The starting design was a nanobody (VHH) modelled against citrate lyase acyl carrier protein, with CDR2 lying across the target's β-strands and CDR3 running along one strand and a neighbouring helix.

Target sequence: MKIVKESLAGTFESSDLLVKVAPADGKLTVVINSEVIKQFGHQIKQVVNDTLKELGVQEGTIIVDDKGALDCVIRARVQSAVLRATDGQQIEWEKL

Starting nanobody sequence: QVQLQESGGGLVQPGSSLRLSCAASGFTFRDYSMHWVRQAPGKGPEWVSIIVGGSGLTNYATSVKGRFSISRDNPSKTLYLQMNSLRPEDSAVYYCARTDEEFIGPGEGYVEVDYRGQGTQVTVSS

The predicted pose of the binder on its target:
């Protein structure tokens, strides 16, 4: 998938996260801020990166502001933000 | 030959505003993510804000969100930090910093940057 516009998903609420995405040609940048970064930073990074890989995202900026979300919530918010940032592009089912 | 020079610090009263500048040279400024980091006396460094190269997206430490605004002017190779509603706990030396790698963990007390300037002192006191 290609990020072609800005979007966001999620909330500021406890046990949730805010995900913001924007286009960036030729570069994938992931910025993670989390209230639990010291204990779970690597797990959060892994879930975010795995989700982006499954969606086929190779370019863009992804900013994550986590307030202790479960892995499944992190995945869902990243998916929603990316899908909203595409111009009706079809999901590649064999990659999901 | 990467050089970063901060300026614009000073002594101000609580509730005041102040704008910091950072002049950059020796690299392709627009391609790099830029940060502000601060250090108060007797404390470790505290990450303040990022502006991502390319996209221009921003993020902030919880302690300054809603009060501080990071921006950049790529043609003049200048990074800015607009600080509003200043509090005594914002008193610190402020550094601008560069990274060329993915930034993970801005809420930690440690920020891995490849270059920083010499800093500008901000003192908020009544």
């Amino acid at each position: 998938m290609k990020i072609v516009k800005e979007s966001l998903a999620g909330t500021f609420e406890s046990s949730d996260l805010l995900v913001k995405v924007a286009p960036a040609d030729g570069k994938l940048t992931v910025v993670i801020n989390s209230e639990v970064i010291k204990q779970f930073g690597h797990q959060i990074k892994q879930v975010v990166n795995d989700t982006l890989k499954e969606l086929g995202v190779q370019e863009g900026t992804i900013i994550v502001d986590d307030k202790g979300a479960l892995d499944c919530v992190i995945r869902a918010r990243v998916q929603s933000a990316v899908l909203r940032a595409t111009d009706g592009q079809q999901i590649e089912w064999e990659k999901l | 030959q990467v050089q970063l020079q901060e300026s614009g610090g000073g002594l101000v009263q609580p509730g005041s505003s102040l704008r910091l500048s950072c002049a950059a040279s020796g690299f392709t400024f627009r391609d790099y993510s830029m940060h502000w980091v601060r250090q108060a006396p007797g404390k470790g460094p505290e990450w303040v804000s990022i502006i991502v190269g390319g996209s221009g997206l921003t993020n902030y430490a919880t302690s300054v969100k809603g009060r501080f605004s990071i921006s950049r002017d790529n043609p003049s190779k200048t990074l800015y930090l607009q600080m509003n509603s200043l509090r005594p706990e914002d008193s610190a030396v402020y550094y601008c910093a560069r990274t060329d790698e993915e930034f993970i963990g801005p809420g930690e007390g440690y920020v891995e940057v490849d270059y920083r300037g010499q800093g500008t002192q901000v003192t908020v006191s009544s």

Residues are numbered sequentially along each chain, not by an antibody scheme. In CDR2, Ile50, Val52 and Leu57 covered a surface including target Thr29, Val31, Thr61 and Ile63, while Asn59 hydrogen-bonded to target Asp65. In CDR3, residues 104 to 107 met target Ile32, Asn33 and Lys45. All structures and effects on binding here were computed, not measured, and reflect a structure predictor's assessment of the interface.

Changing Pro106 to Val in CDR3 gave a variant that ranked far better and became the running best. Valine kept proline's packing against target Asn33 and added backbone hydrogen bonds with target Ile32 and Ser34. Proline lacks an amide hydrogen, so replacing it probably let the loop pair with the edge of this strand. Binder Trp47 and Asn59 also gained contacts with target Asn33.

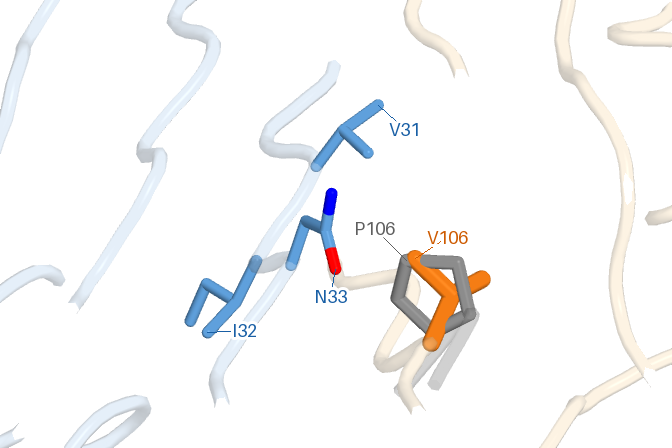
Pro106 to Val beside target Val31, Ile32 and Asn33, with the old side chain gray, the new one orange and target residues blue. Here and below, any dashes link polar atoms that lie close in one sampled model; only those that persist from model to model count as bonds in the text.

Asp31 to Glu in CDR1 left the ranking essentially unchanged and was not kept. Both residues bonded to target Lys27 through their backbone, which may explain why side-chain length mattered little.

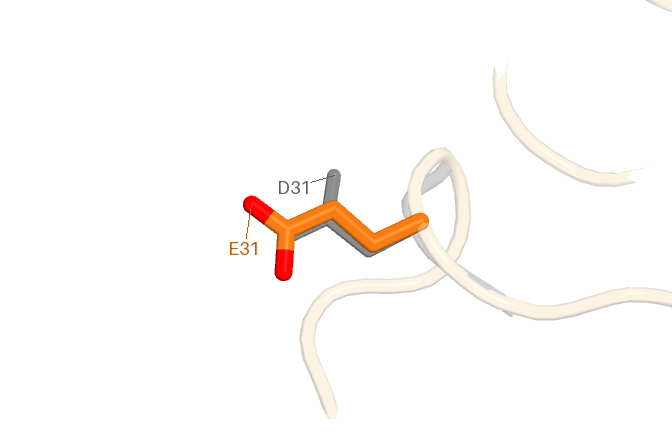
Asp31 to Glu, with no target residue near enough to be drawn.

With Ile104 changed to Thr in CDR3, the design ranked worse. Backbone pairing with target Val30 and Ile32 persisted, but packing against target Val31 disappeared. The smaller, polar threonine was probably a poorer partner for that hydrophobic side chain.

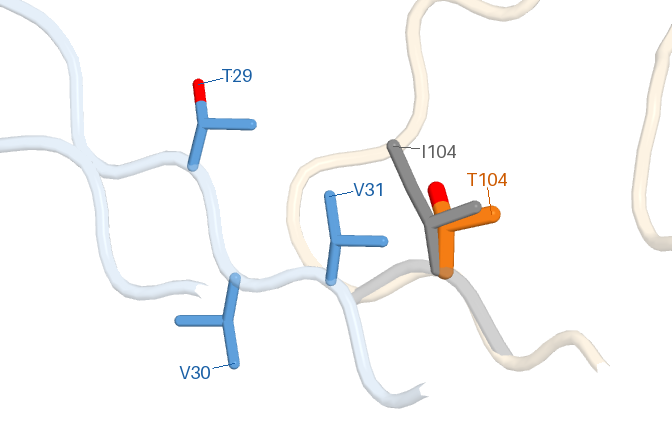
Ile104 to Thr beside target Thr29, Val30 and Val31.

The CDR2 change Asn59 to Tyr ranked worse than the running best. Tyrosine preserved the hydrogen bonds to target Asn33 and Asp65 and added packing on both, but binder Trp47 lost its contact with Asn33. The ring may have crowded a site that asparagine shared more easily.

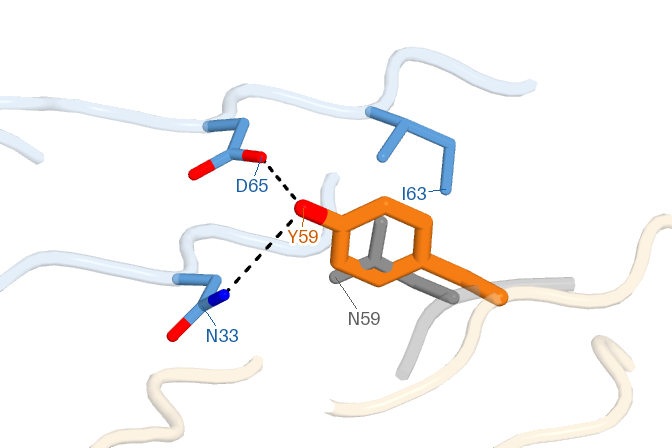
Asn59 to Tyr beside target Asn33, Ile63 and Asp65.

Asn59 to Lys also ranked worse. A salt bridge to target Asp65 replaced asparagine's hydrogen bonds and its packing on target Ile63, and binder Trp47 again left target Asn33. The charge pair apparently did not repay those losses.

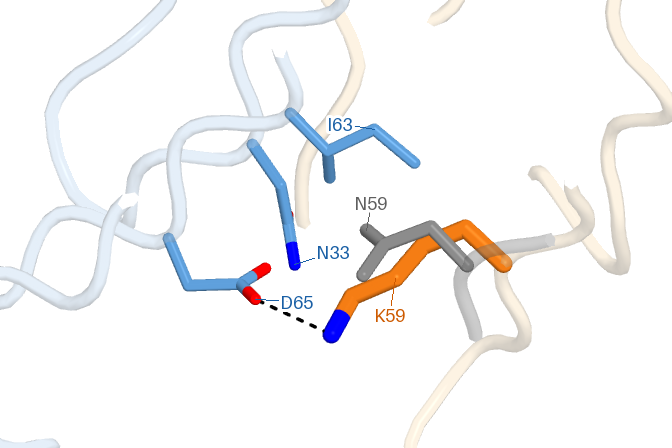
Asn59 to Lys beside target Asn33, Ile63 and Asp65.

A CDR3 variant combining Glu101 to Ala, Phe103 to Trp and Glu108 to Pro ranked better, and all three changes were carried forward. Tryptophan retained phenylalanine's contacts with target Val30, Lys45 and Asn49 and also reached Ile32 and Val48, between strand and helix. Pro108 rested on target Glu35 and Ala101 grazed target Thr29, whereas neither glutamate had made much contact. Fuller packing, a stiffer loop or reduced negative charge could each have helped, but their effects were not separated.

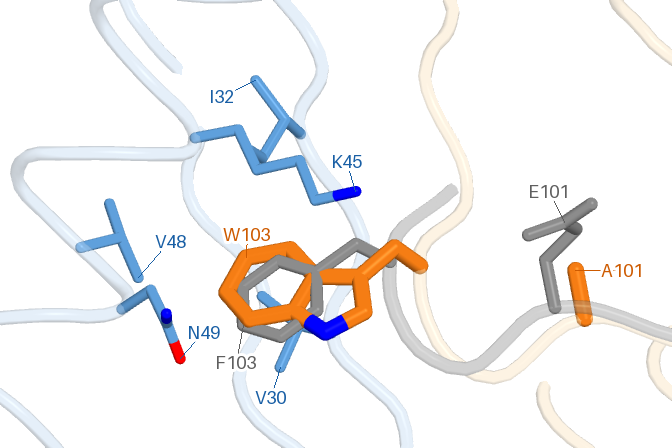
Phe103 to Trp and Glu101 to Ala, with target Val30, Ile32, Lys45, Val48 and Asn49.

Changing Gly107 to Glu in CDR3 made the design rank worse. Glycine had only brushed the target, while glutamate lay against target Glu35 and Ile37, and binder Gly109 lost its backbone bond to target Lys38. Repulsion between the neighbouring glutamates is a plausible cause.

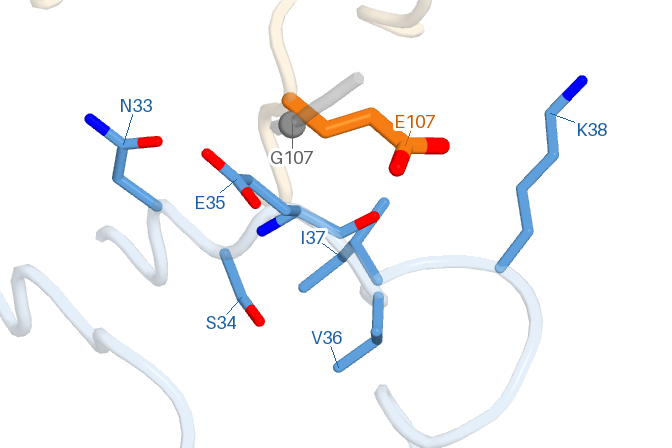
Gly107 to Glu beside the target segment from Asn33 to Lys38.

Together, Asn59 to His, Trp103 to Tyr and Gly105 to Tyr ranked about level with the running best and were not adopted. His59 added a hydrogen bond to target Lys20, and Tyr105 packed against target Ile32, Ile37 and Lys45, where glycine had offered little. Tyr103 hydrogen-bonded to target Asn49 but no longer reached Val48. Gains and losses may have cancelled.

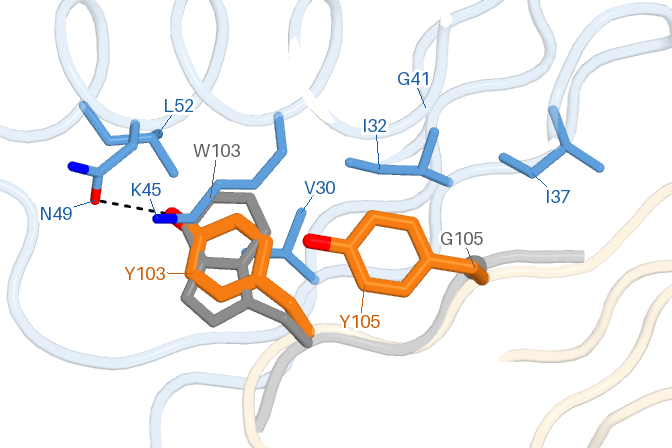
Trp103 to Tyr and Gly105 to Tyr, with target Val30, Ile32, Ile37, Lys45 and Asn49.

Trp103 to Ile alone made no appreciable difference to the ranking, so tryptophan stayed. Isoleucine held on to target Val30, Lys45 and Asn49 but not Ile32 or Val48, while binder Glu112 regained a salt bridge to target Lys45. A large aromatic ring therefore seemed dispensable here.

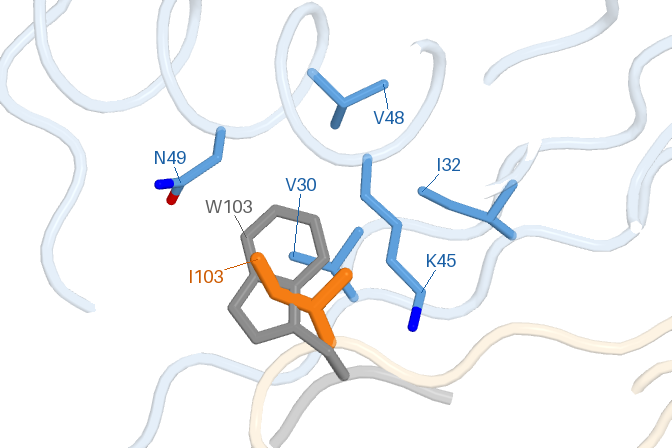
Trp103 to Ile among target Val30, Ile32, Lys45, Val48 and Asn49.

The Thr58 to Val variant in CDR2 ranked about the same and was set aside. Threonine had only skimmed target Lys20 and Ile63, and the similarly shaped valine skimmed Ile63, consistent with a peripheral side chain.

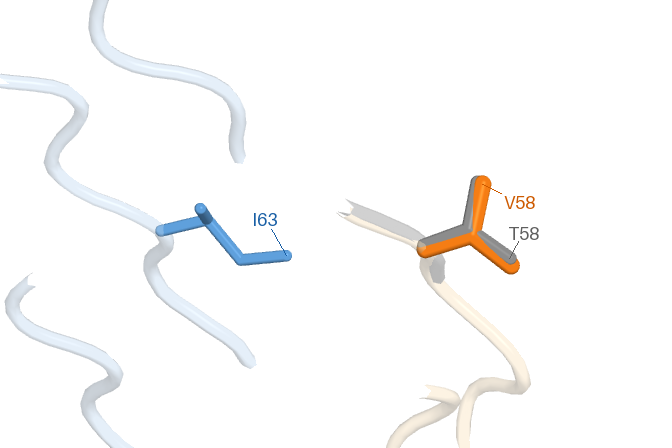
Thr58 to Val near target Ile63.

When Ile104 was changed to Phe, the design ranked far worse. Phenylalanine kept the backbone pairing and the contact with target Val31, and added target Thr29. Next to it, binder Trp103 exchanged target Ile32 for Leu52. The ring may have disturbed the loop's seating, although the contacts do not account for so large a drop.

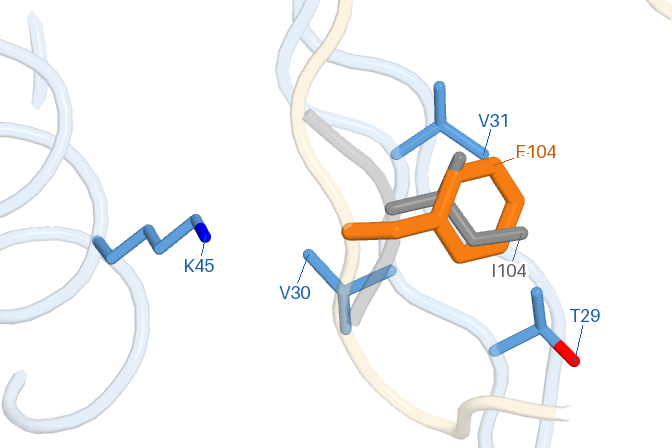
Ile104 to Phe beside target Thr29, Val30, Val31 and Lys45.

Combining Trp103 to Arg, Ile104 to Phe and Pro108 to Asn likewise ranked far worse. Arg103 touched target Val30 and hydrogen-bonded to Asn49 but gave up the rest of tryptophan's packing, while Asn108 added a bond to the backbone of target Glu35. Phe104 alone had produced a large drop, so the other changes could not be judged.

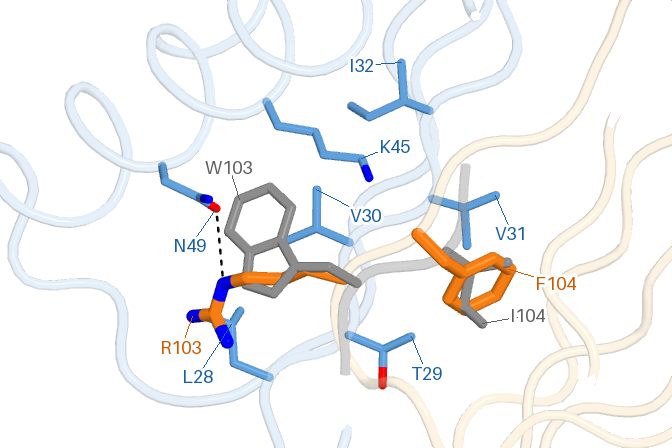
Trp103 to Arg and Ile104 to Phe, with target Leu28 through Ile32, Lys45 and Asn49.

Gly105 to Leu in CDR3 ranked better and became part of the running best. Where glycine had scarcely reached target Ile32 and Ile37, leucine packed against both and against Gly41 in the target helix. It probably filled a vacant hydrophobic space, outweighing the loss of the bond from binder Gly109 to target Lys38.

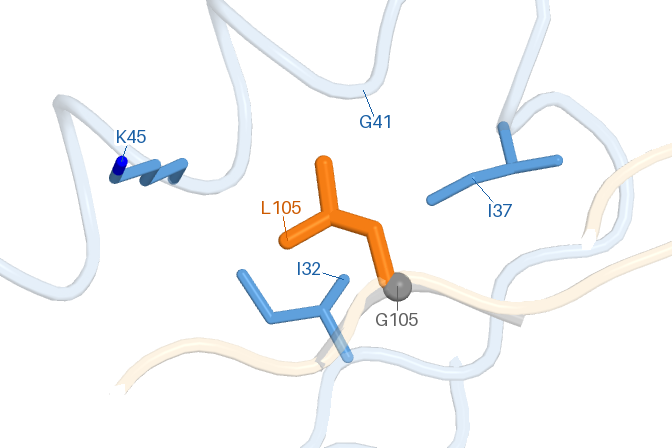
Gly105 to Leu among target Ile32, Ile37, Gly41 and Lys45.

A variant carrying Ser55 to Phe, Trp103 to Ile and Val106 to Phe ranked far worse. In CDR2, Phe55 traded serine's hydrogen bond to target Thr61 for contact with target Pro23. Phe106 kept its backbone bonds but shifted from target Asn33 to Val31, and Ile103 again covered less than tryptophan. Because Ile103 had been tolerated earlier, the phenylalanines are the likelier causes, though neither was tested alone.

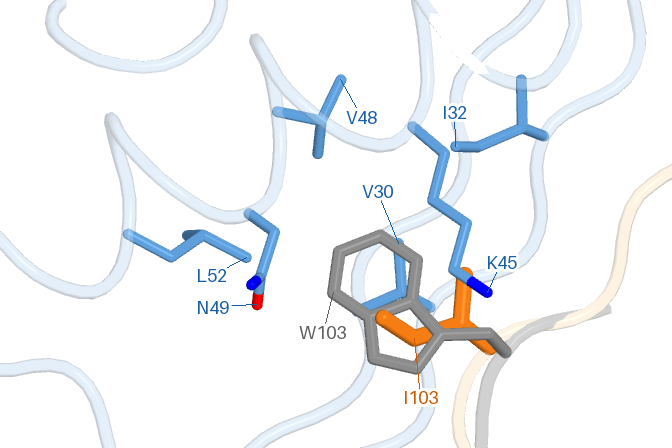
Trp103 to Ile with target Val30, Ile32, Lys45, Val48, Asn49 and Leu52.

Changing Ile104 to Leu produced a design that ranked worse. Leucine made the same contacts with target Val30, Val31 and Ile32, and only a backbone bond from binder Thr58 to target Lys20 was lost, so the contacts explain little. Taken with the threonine and phenylalanine variants, this suggested a preference for a side chain that is both hydrophobic and β-branched, a shape that suits strands.

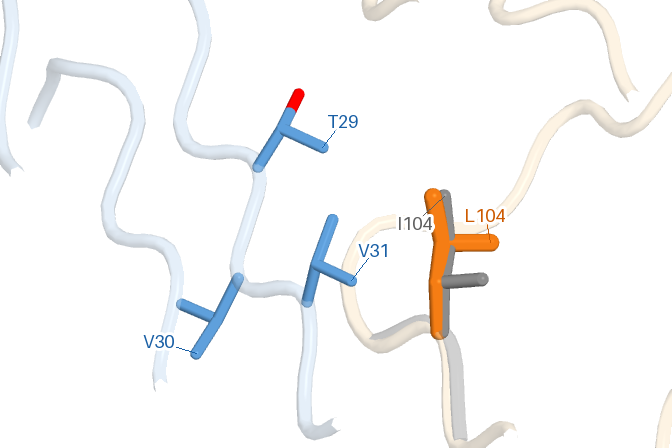
Ile104 to Leu beside target Thr29, Val30 and Val31.

Val106 to Ile ranked on a par with the running best, and valine was retained. Both residues paired with the backbone of target Ile32 and Ser34 and rested on Asn33, so the extra carbon appeared to add little.

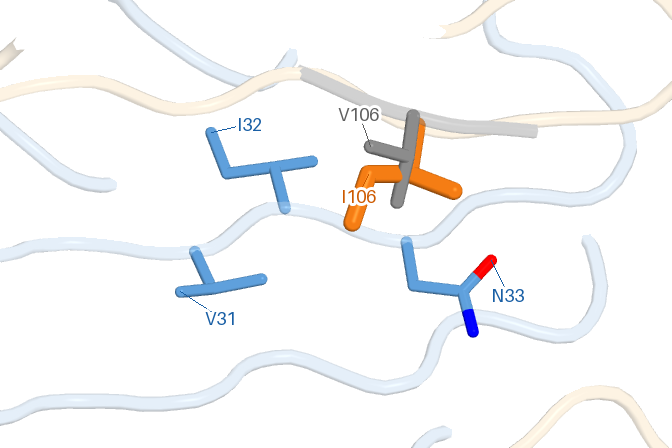
Val106 to Ile beside target Val31, Ile32 and Asn33.

After Gly107 was changed to Asn, the ranking hardly moved, and glycine stayed. Asparagine added hydrogen bonds to the backbone of target Ser34 and Glu35 and packed on Ile37, while binder Pro108 lost contact with Glu35. Tolerance of this neutral side chain suggested that glutamate had suffered more from charge than from bulk.

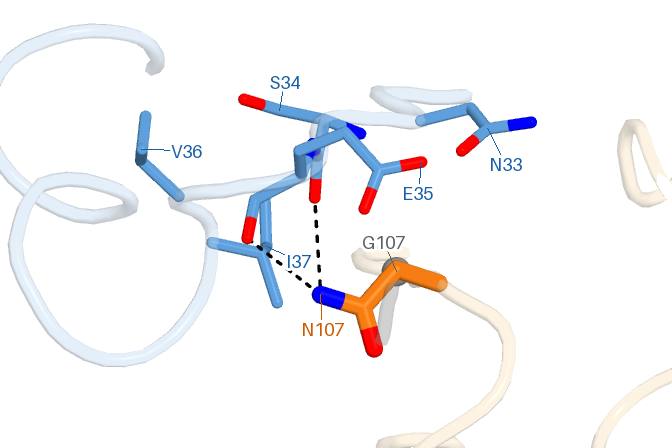
Gly107 to Asn beside the target segment from Asn33 to Ile37.

The best design overall carried Glu101 to Ala, Phe103 to Trp, Gly105 to Leu, Pro106 to Val and Glu108 to Pro, all in CDR3. It ranked far better than the starting design, and its interface was predicted with confidence.

Final nanobody sequence: QVQLQESGGGLVQPGSSLRLSCAASGFTFRDYSMHWVRQAPGKGPEWVSIIVGGSGLTNYATSVKGRFSISRDNPSKTLYLQMNSLRPEDSAVYYCARTDAEWILVGPGYVEVDYRGQGTQVTVSS

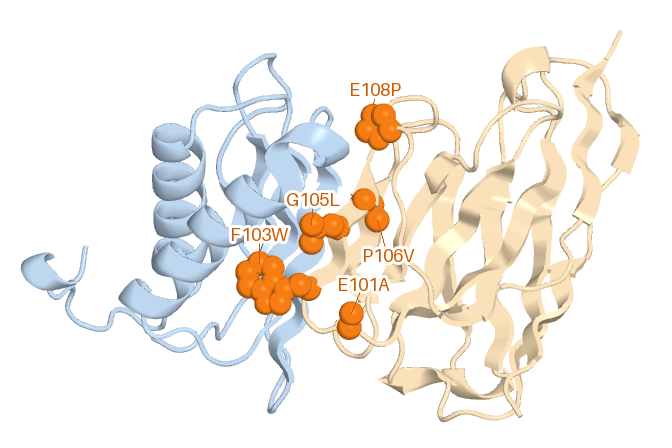
The final complex, with the target pale blue, the binder pale orange and side chains that differ from the start as orange spheres.

Against this target, the predictions favor a CDR3 whose backbone at positions 102, 104 and 106 pairs with target Val30, Ile32 and Ser34. Position 106 was best served by valine or isoleucine, and position 104 by isoleucine. Between the target's strand and helix, they favor hydrophobic side chains: leucine at 105, and tryptophan or isoleucine at 103. In CDR2, the favored design kept Ile50, Val52 and Leu57 against the sheet, Ser55 bonded to target Thr61, and the compact, polar Asn59 bridging target Asn33 and Asp65. The predictions argue against proline at 106, threonine, leucine and especially phenylalanine at 104, tyrosine or lysine at 59, and glutamate at 107 beside target Glu35. Phenylalanines at 55 and 106 are also suspect, though only on the evidence of a combined variant.